The target was the ATP-dependent dethiobiotin synthetase BioD from Acetobacteraceae.

Target sequence: MSMRNGVFVTGTDTEIGKTLVSAILTKAWHATYWKPLQTGLSTESGDSPTVASLSGAKADRIIPPAYALQAPLAPLAAADLEGQTINPGRLVLPHVQGTLVVEGAGGLMVPVREDMLMIDFMTRLDLPVILVTRSGLGTINHTLLSLEALRKRGLQVLGFVPSGAENPRNVRDIERFGKTRCLFEVPKLRRVSAASVERISRNVPSPDVMLQHISQ

Starting binder sequence: DDEDDEDTEAEREYRKKRKKEKKAFMKQLMKLIKEFDKGDPEEKEELRKEYKEMPKSYKQIIKELKEQ

Backbone model:
């Protein structure tokens, strides 16, 4: 099975909705989910259980993190505090049936190792990228900067997913100035639940549609 | 998450206490990190030992709050 059938979900910033988008994709595509670098487990239960709960994915579709760190810090700082050095040999794509959804930690320029930022790790995996964005003030600037960084590294960006209150102007401006497309939108939700994820998942293009033009 | 029903007074009080404990934990962690970043290798190793116990203590406090 070709490894081309995966996406990397990243965001313009930390805590911007990457995990919710990852759950939506996992549900929509009946995908396998992988968060390679989990931090913050001292105060949170983690993104893998959240995706499992929201998407309905069972344990055979949830790949454990390569690193599961306690400190609520960037991966490099958390590993250092916990007496570890993140080994790039443990950060390789797993073999899966069907589609793989890989979720990044924080934003693009987050340190993973002394010699590696998150975007460097993304470049090693070379998966097509889905960029999660805010819907509100500042999003155009942060999104265009993120696109520039991704494209400079030769990463293919499938498009972006705004998360938050509806803002058609910002979506249009990102599409125009960013020369990209909105893949689907995640509205501001009063309740995040498996039902809301299932409902939104119906708006997600199939993996064949979304990924076919990237695979050459 | 907000559901249809109002939270009970007990549920609201639990969340308030949990928020305070998380804030205290983060404050303690930030103090430890400042010392960790300044430390030589021996000092860093001592601070790693101290940090190893902090999440355990925090989780126990949260568990006890839940049982109230």
């Amino acid at each position: 099975m070709s490894m081309r059938n995966g996406v990397f979900v990243t965001g313009t910033d930390t805590e911007i909705g990457k995990t919710l988008v990852s759950a939506i994709l996992t549900k929509a595509w009946h995908a396998t989910y992988w968060k390679p670098l989990q931090t913050g487990l001292s105060t949170e239960s983690g993104d893998s259980p959240t995706v499992a709960s929201l998407s309905g994915a069972k344990a055979d579709r949830i790949i454990p993190p390569a690193y599961a760190l306690q400190a609520p810090l960037a991966p490099l700082a958390a590993a250092d505090l916990e007496g570890q050095t993140i080994n790039p040999g443990r950060l390789v794509l797993p073999h899966v049936q069907g589609t793989l959804v890989v979720e990044g930690a924080g934003g693009l320029m987050v340190p993973v190792r002394e010699d590696m930022l998150m975007i460097d790790f993304m470049t090693r995996l070379d998966l097509p990228v889905i960029l999660v964005t805010r819907s509100g003030l500042g999003t155009i600037n942060h999104t265009l900067l993120s696109l520039e960084a991704l494209r400079k590294r030769g990463l293919q960006v499938l498009g972006f997913v705004p998360s938050g209150a509806e803002n058609p102007r910002n979506v249009r401006d990102i599409e125009r100035f960013g020369k990209t497309r909105c893949l689907f939108e995640v509205p501001k939700l009063r309740r995040v639940s498996a039902a809301s994820v299932e409902r939104i998942s119906r708006n997600v293009p199939s993996p064949d549609v979304m990924l076919q033009h990237i695979s050459q | 998450d907000d559901e249809d029903d109002e939270d009970t007074e007990a549920e609201r009080e639990y969340r308030k206490k949990r928020k305070k404990e998380k804030k205290a934990f983060m404050k303690q962690l930030m103090k430890l990190i400042k010392e960790f970043d300044k430390g030589d290798p021996e000092e860093k190793e001592e601070l790693r030992k101290e940090y190893k116990e902090m999440p355990k203590s925090y989780k126990q406090i949260i568990k006890e709050l839940k049982e109230q």

Nothing here was measured at the bench: all structures and effects on binding were computed predictions.

## Step 1: positions 2 and 29

The binder received proline in place of Asp2 and phenylalanine in place of Leu29. The score was essentially unchanged, so the starting design remained the incumbent. In the binder's first helix, Leu29 had rested on target Pro72, and the larger ring also reached Ala71, Leu73 and Leu81. Pro2, in the N-terminal tail, gave up faint contacts with target Arg190 and Arg191. Broader packing did not add up to a predicted gain.

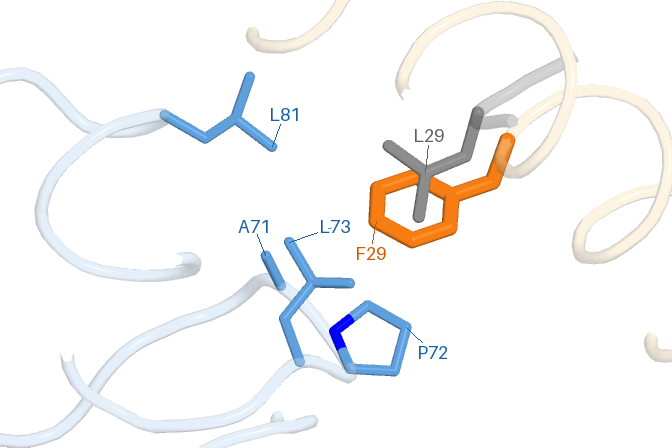
Phenylalanine in place of Leu29 near target Ala71, Pro72, Leu73 and Leu81, with the old side chain gray, the new one orange and target residues blue. Here and below, any dashes link polar atoms that lie close in one sampled model; the text counts only contacts that most of the models share.

## Step 2: positions 32 and 51

Lysine in place of Leu32, with leucine in place of Tyr51, was computed to be strongly unfavorable. Tyr51, in the binder's second helix, had lain against target Gln70, Ala71, Leu81 and Glu82 and hydrogen-bonded to the Ala71 backbone, while Leu32 had grazed target Leu81. The variant could not be placed reliably. Losing the ring, or bringing a charge near a hydrophobic residue, may have been responsible.

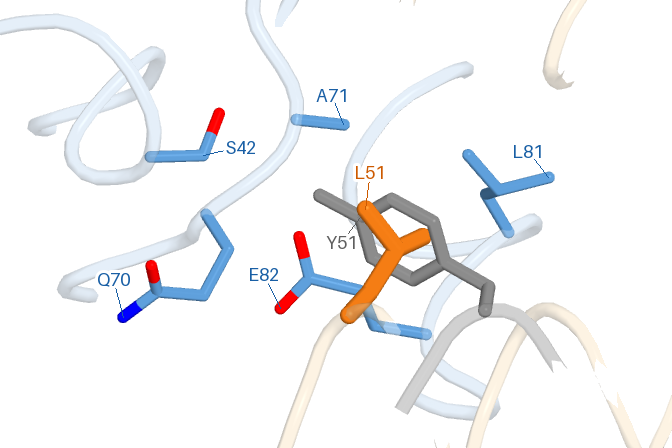
Leucine in place of Tyr51, with target Gln70, Ala71, Leu81 and Glu82.

## Step 3: positions 2, 25 and 51

Glutamate in place of Asp2 and leucines in place of Phe25 and Tyr51 gave a large predicted loss. No dependable binding geometry emerged. The tail mutation was conservative, so suspicion fell on the two missing rings, including that of Phe25, which had covered target Ser42 and Thr43.

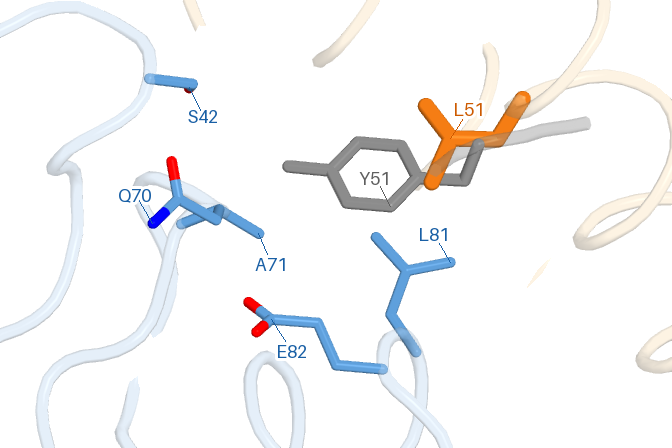
Leucine in place of Tyr51, near target Ser42, Gln70, Ala71, Leu81 and Glu82.

## Step 4: positions 4 and 36

With glutamate in place of Asp4 and asparagine in place of Phe36, the binder was far inferior by the score. Its placement became uncertain. Asp4 had only brushed target Arg191, whereas Phe36 had leaned on Asp80 and Leu81 in a target helix. A small polar amide was probably a poor substitute for that broad nonpolar face.

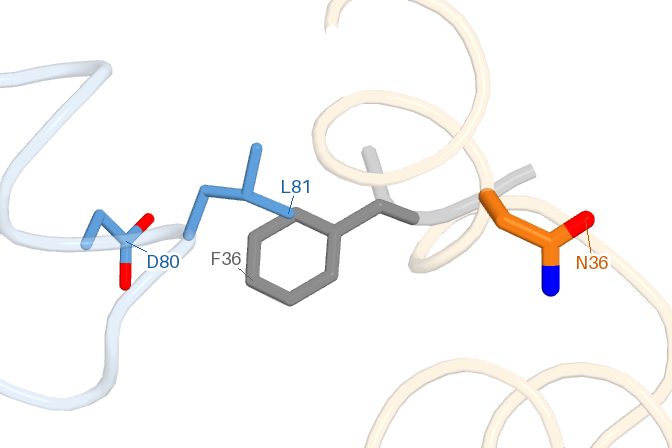
Asparagine in place of Phe36, overlaid on the earlier pose beside target Asp80 and Leu81.

## Step 5: positions 1, 36 and 55

Leucine in place of Asp1, glutamate in place of Phe36 and valine in place of Pro55 were together computed to be unfavorable. Asp1 had made no lasting contact, and Pro55 had touched target Ser42. The new complex was too uncertain to interpret, but Glu36 would have put a negative charge near target Asp80, a plausible source of repulsion.

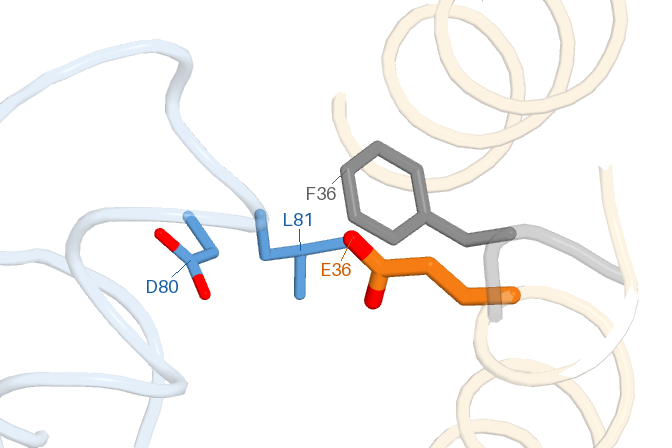
Glutamate in place of Phe36, with target Asp80 and Leu81.

## Step 6: positions 3, 22 and 25

This step combined lysine in place of Glu3, glutamate in place of Lys22 and leucine in place of Phe25, for a steep predicted loss. No trustworthy pose was found. Glu3 had not engaged the target, but Lys22 had rested on target Thr43 and formed a salt bridge with Glu44. Reversing its charge while shrinking Phe25 probably undermined two holds on the same loop.

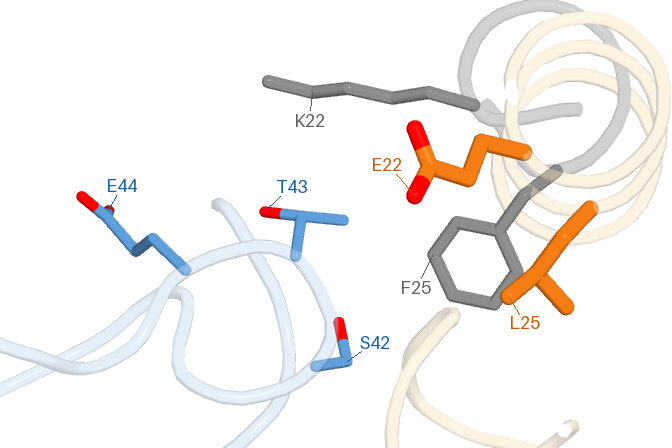
Glutamate in place of Lys22 and leucine in place of Phe25, by target Ser42, Thr43 and Glu44.

## Step 7: positions 3, 32 and 48

Tryptophan in place of Glu3, methionine in place of Leu32 and tyrosine in place of Arg48 scored far below the incumbent. The binder's position was again unresolved. Of the three original residues, Arg48 had done the most, pairing with the charge of target Asp80, hydrogen-bonding to its backbone and lying against Leu81 and Gly83. Neutral tyrosine could not supply that salt bridge, which may explain the loss.

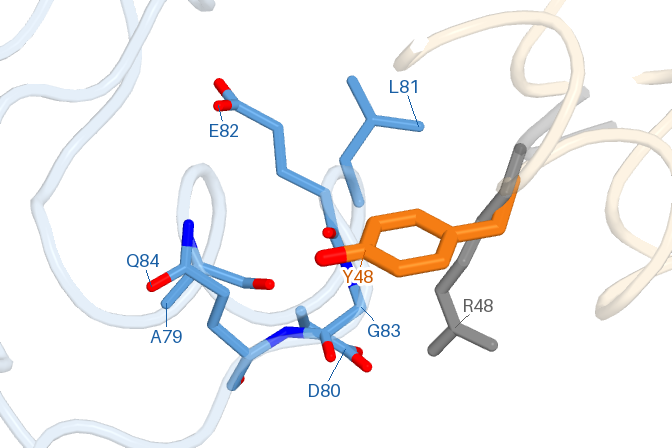
Tyrosine in place of Arg48, overlaid on the earlier pose near target Asp80, Leu81 and Gly83.

## Step 8: positions 29 and 33

Phenylalanine in place of Leu29 and leucine in place of Ile33 produced a predicted loss. The original pair had met target Pro72 and Leu73, respectively, and the variant had no credible pose. Since Phe29 had been tolerated in step 1, the altered branching at 33, alone or beside the new ring, was the likelier problem.

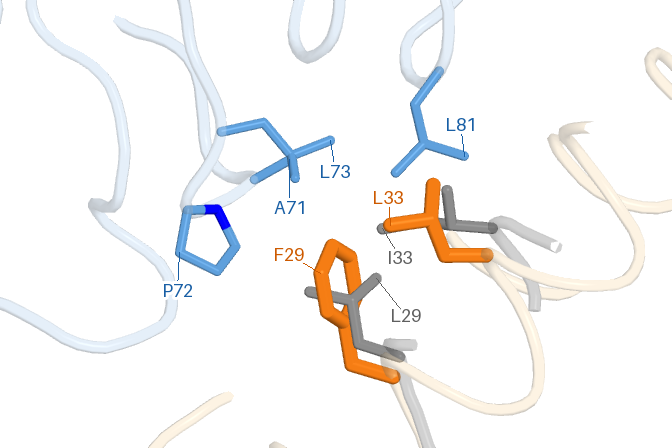
Phenylalanine in place of Leu29 and leucine in place of Ile33, by target Pro72 and Leu73.

## Step 9: positions 33 and 36

Leucine in place of Ile33, now with methionine in place of Phe36, was computed to be very unfavorable. The model could not settle on a complex. Both mutations kept nonpolar side chains where the originals had met target Leu73, Asp80 and Leu81, suggesting that shape mattered as well as hydrophobicity.

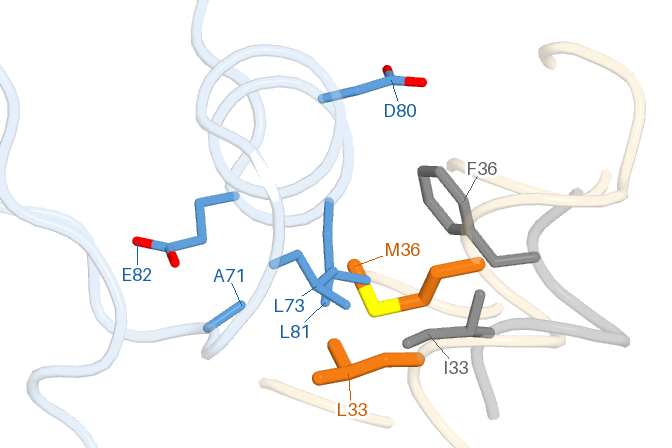
Leucine in place of Ile33 and methionine in place of Phe36, overlaid on the earlier pose near target Leu73, Asp80 and Leu81.

## Step 10: positions 24 and 51

Lysine in place of Ala24 and phenylalanine in place of Tyr51 yielded a large predicted gain, and this variant became the incumbent. Position 24 had no stable target contact before or after. Phe51 kept the packing against target Gln70, Ala71, Leu81 and Glu82 but lost the hydrogen bond to Ala71, and binder Leu32 now settled against Leu81. The ring thus seemed to matter more than the hydroxyl, which can be costly to bury. A contribution from Lys24, perhaps through the binder's own fold, could not be excluded.

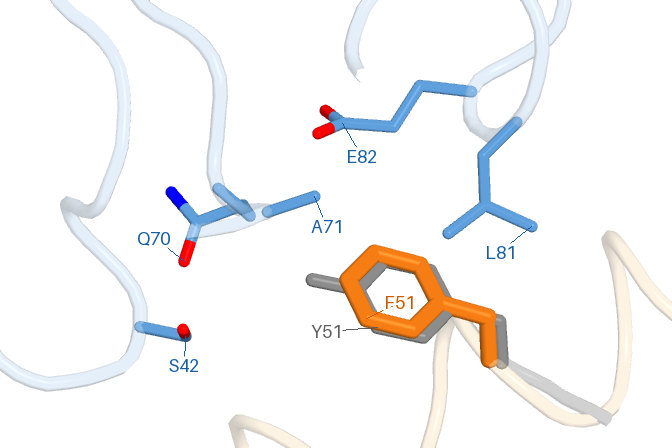
Phenylalanine in place of Tyr51, with target Gln70, Ala71, Leu81 and Glu82.

## Step 11: positions 2 and 6

Proline in place of Asp2 and aspartate in place of Glu6 were computed to be about neutral, and neither was kept. Both original tail residues had lacked lasting contacts. Pro2 only skimmed target Arg190 and Asp6 found no partner, consistent with the flat result.

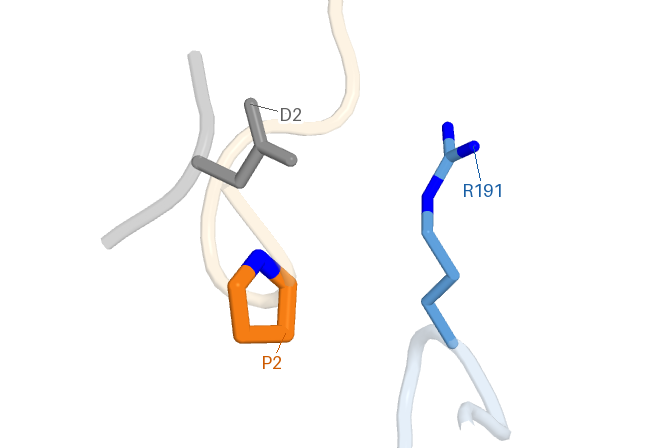
Proline in place of Asp2 near target Arg191, with the old binder overlaid on the new pose.

## Step 12: positions 2, 55 and 58

A binder with proline in place of Asp2, valine in place of Pro55 and phenylalanine in place of Tyr58 was superior by the score and took over as incumbent. Val55 kept proline's contact with target Ser42 and added Gln70, while Phe58 kept tyrosine's contact with Thr43 and added Ser42. Binder Arg18 gained a hydrogen bond to the target's Thr43 backbone, and binder Lys59 lost one to the Leu41 backbone.

Pro2 again merely grazed target Arg190, so fuller packing by the second helix seemed the better explanation, though neither mutation there was isolated. Val55's presence here also suggested that it had not driven the loss in step 5.

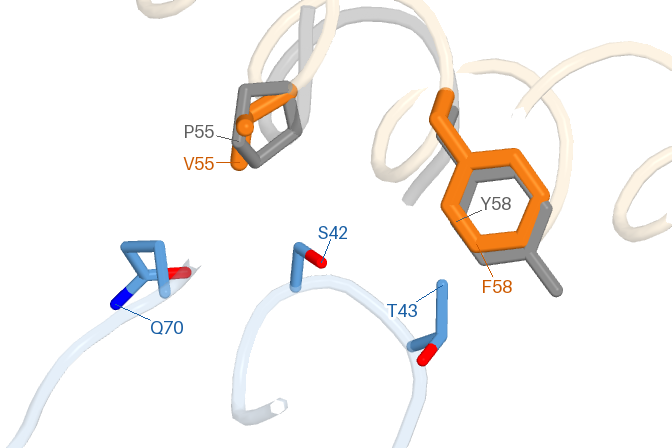
Valine in place of Pro55 and phenylalanine in place of Tyr58, with target Ser42, Thr43 and Gln70.

## Step 13: positions 6, 9 and 37

Aspartate in place of Glu6, proline in place of Glu9 and asparagine in place of Asp37 made no appreciable difference to the score, and the incumbent stayed. None of the originals had held the target. Asp6 now formed a salt bridge with target Arg191, while the other two remained unengaged. An ion pair on a presumably mobile tail may have been worth little.

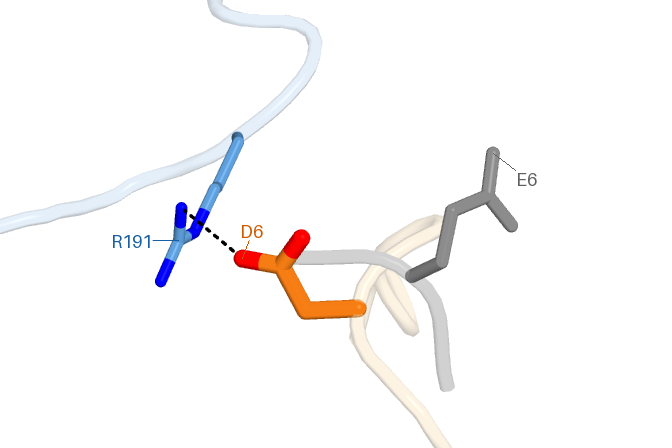
Aspartate in place of Glu6 near target Arg191, with the old binder overlaid on the new pose.

## Step 14: positions 25 and 29

Methionine in place of Phe25, paired with phenylalanine in place of Leu29, was inferior by the score. Phe25 had spanned two target loops, touching Ser42, Thr43 and Pro72, but flexible Met25 only just reached Thr43. Phe29 met only Pro72, as leucine had, and apparently offered no compensation.

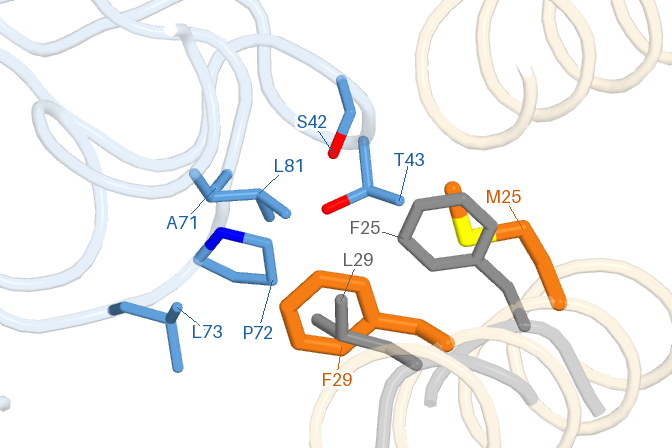
Methionine in place of Phe25 and phenylalanine in place of Leu29, near target Ser42, Thr43 and Pro72.

## Step 15: positions 18, 51 and 58

Leucine in place of Arg18, alanine in place of Phe51 and leucine in place of Phe58 brought a major predicted loss. The variant had no reliable pose. It lacked the side chain that had hydrogen-bonded to target Thr43, the ring over Ser42 and Thr43, and the ring beside Ala71 and Leu81. Any of these could have contributed.

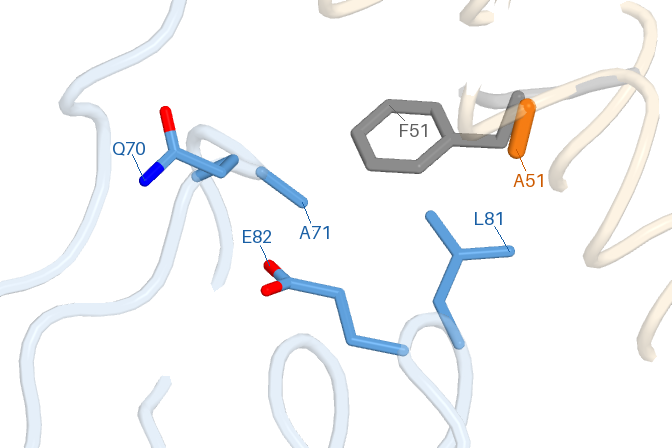
Alanine in place of Phe51, with target Gln70, Ala71, Leu81 and Glu82.

## Step 16: positions 22 and 25

Phenylalanine in place of Lys22 and isoleucine in place of Phe25 were computed to be unfavorable. Phe22 still touched target Thr43 but could not form the salt bridge with Glu44, and Ile25 lost all the ring's stable contacts. Binder Ile62 picked up Thr43, but Arg18, Met26 and Lys59 let go of target Thr43, Pro72 and Ser42, respectively. A ring at 22 apparently could not make up for these losses.

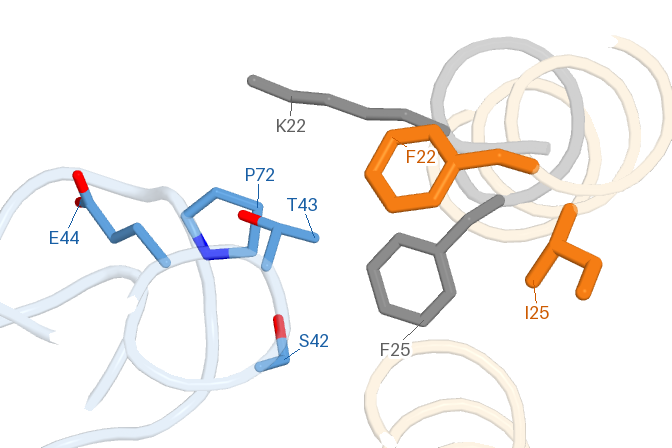
Phenylalanine in place of Lys22 and isoleucine in place of Phe25, by target Ser42, Thr43, Glu44 and Pro72.

## Step 17: positions 2, 18 and 51

Glutamate in place of Pro2, lysine in place of Arg18 and isoleucine in place of Phe51 left the binder inferior by the score. Glu2 and Lys18 made no lasting contacts, so the hydrogen bond to target Thr43 disappeared. Ile51 retained only a light touch on target Leu81, and binder Phe58 slipped off Ser42. New packing by binder Ile33 and Arg48 against target Leu81 and Glu82 did not appear to compensate.

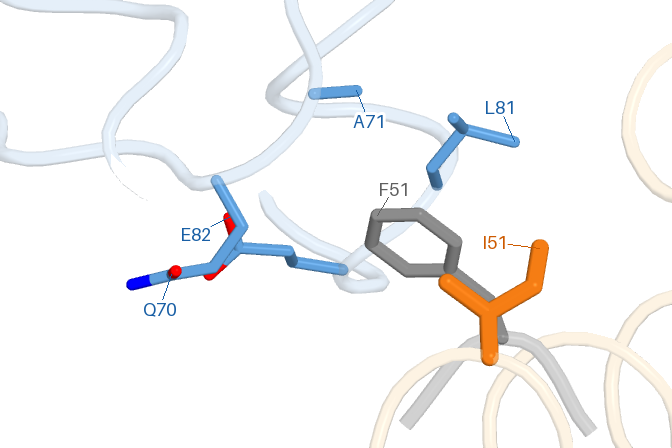
Isoleucine in place of Phe51, with target Gln70, Ala71, Leu81 and Glu82.

## Step 18: positions 5 and 51

Asparagine in place of Asp5 and leucine in place of Phe51 caused a large predicted loss. Asn5 stayed against target Arg191 but lost the salt bridge. Leu51 kept target Leu81, which binder Ile33 now also touched, but no longer reached Gln70, Ala71 or Glu82. Every variant with an aliphatic residue at 51 had lost ground, making the missing ring the likelier cause, although it was never tested alone.

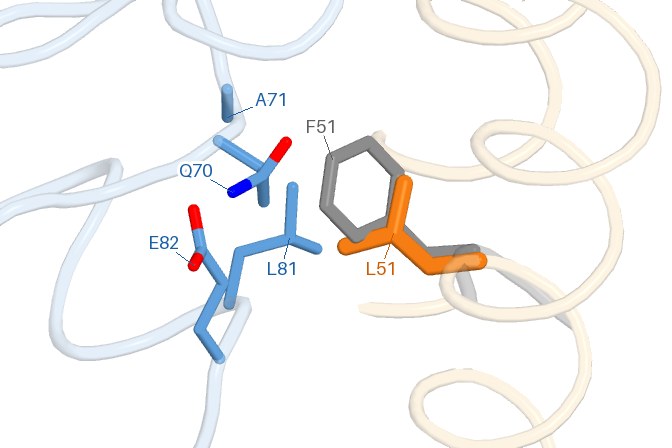
Leucine in place of Phe51, with target Gln70, Ala71, Leu81 and Glu82.

## The final design

The best design came from step 12 and carried Pro2, Lys24, Phe51, Val55 and Phe58. It was far superior to the start by the score, with a confidently predicted interface.

Final binder sequence: DPEDDEDTEAEREYRKKRKKEKKKFMKQLMKLIKEFDKGDPEEKEELRKEFKEMVKSFKQIIKELKEQ

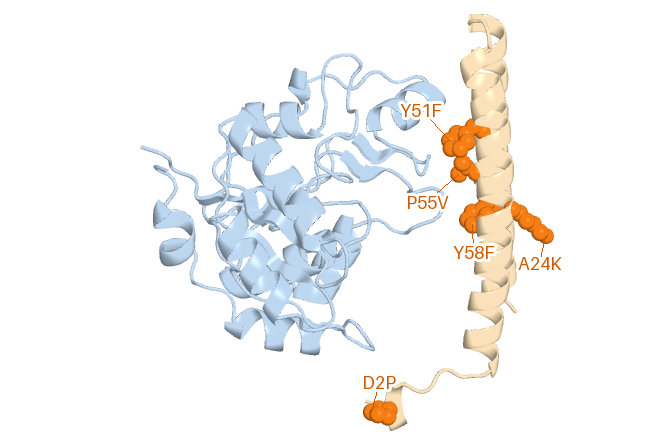
The final complex, with the target pale blue, the binder pale orange and side chains that differ from the start as orange spheres.

The predictions favored aromatic rings at binder position 51, against target Gln70, Ala71, Leu81 and Glu82, at 25, across Ser42, Thr43 and Pro72, and at 36, against Asp80 and Leu81. Phenylalanine occupied all three in the best design, with Val55 and Phe58 adding cover around target Ser42. Nonpolar Met26, Leu29, Leu32 and Ile33 lined target Pro72, Leu73 and Leu81, and enlarging position 29 showed no benefit.

Around this packing, the models favored positive binder residues: Lys22 opposite target Glu44, Arg48 opposite Asp80, and Arg18 and Lys59 hydrogen-bonding to the Thr43 backbone and Gln70. Binder Asp5 paired with target Arg191, but other tail mutations showed no clear value.

Since mutations always came in groups, the cautions were inferences. The predictions argued against aliphatic residues at binder positions 25 and 51, polar residues or methionine at 36, leucine at 33, and removing the positive charge at 22 or 48.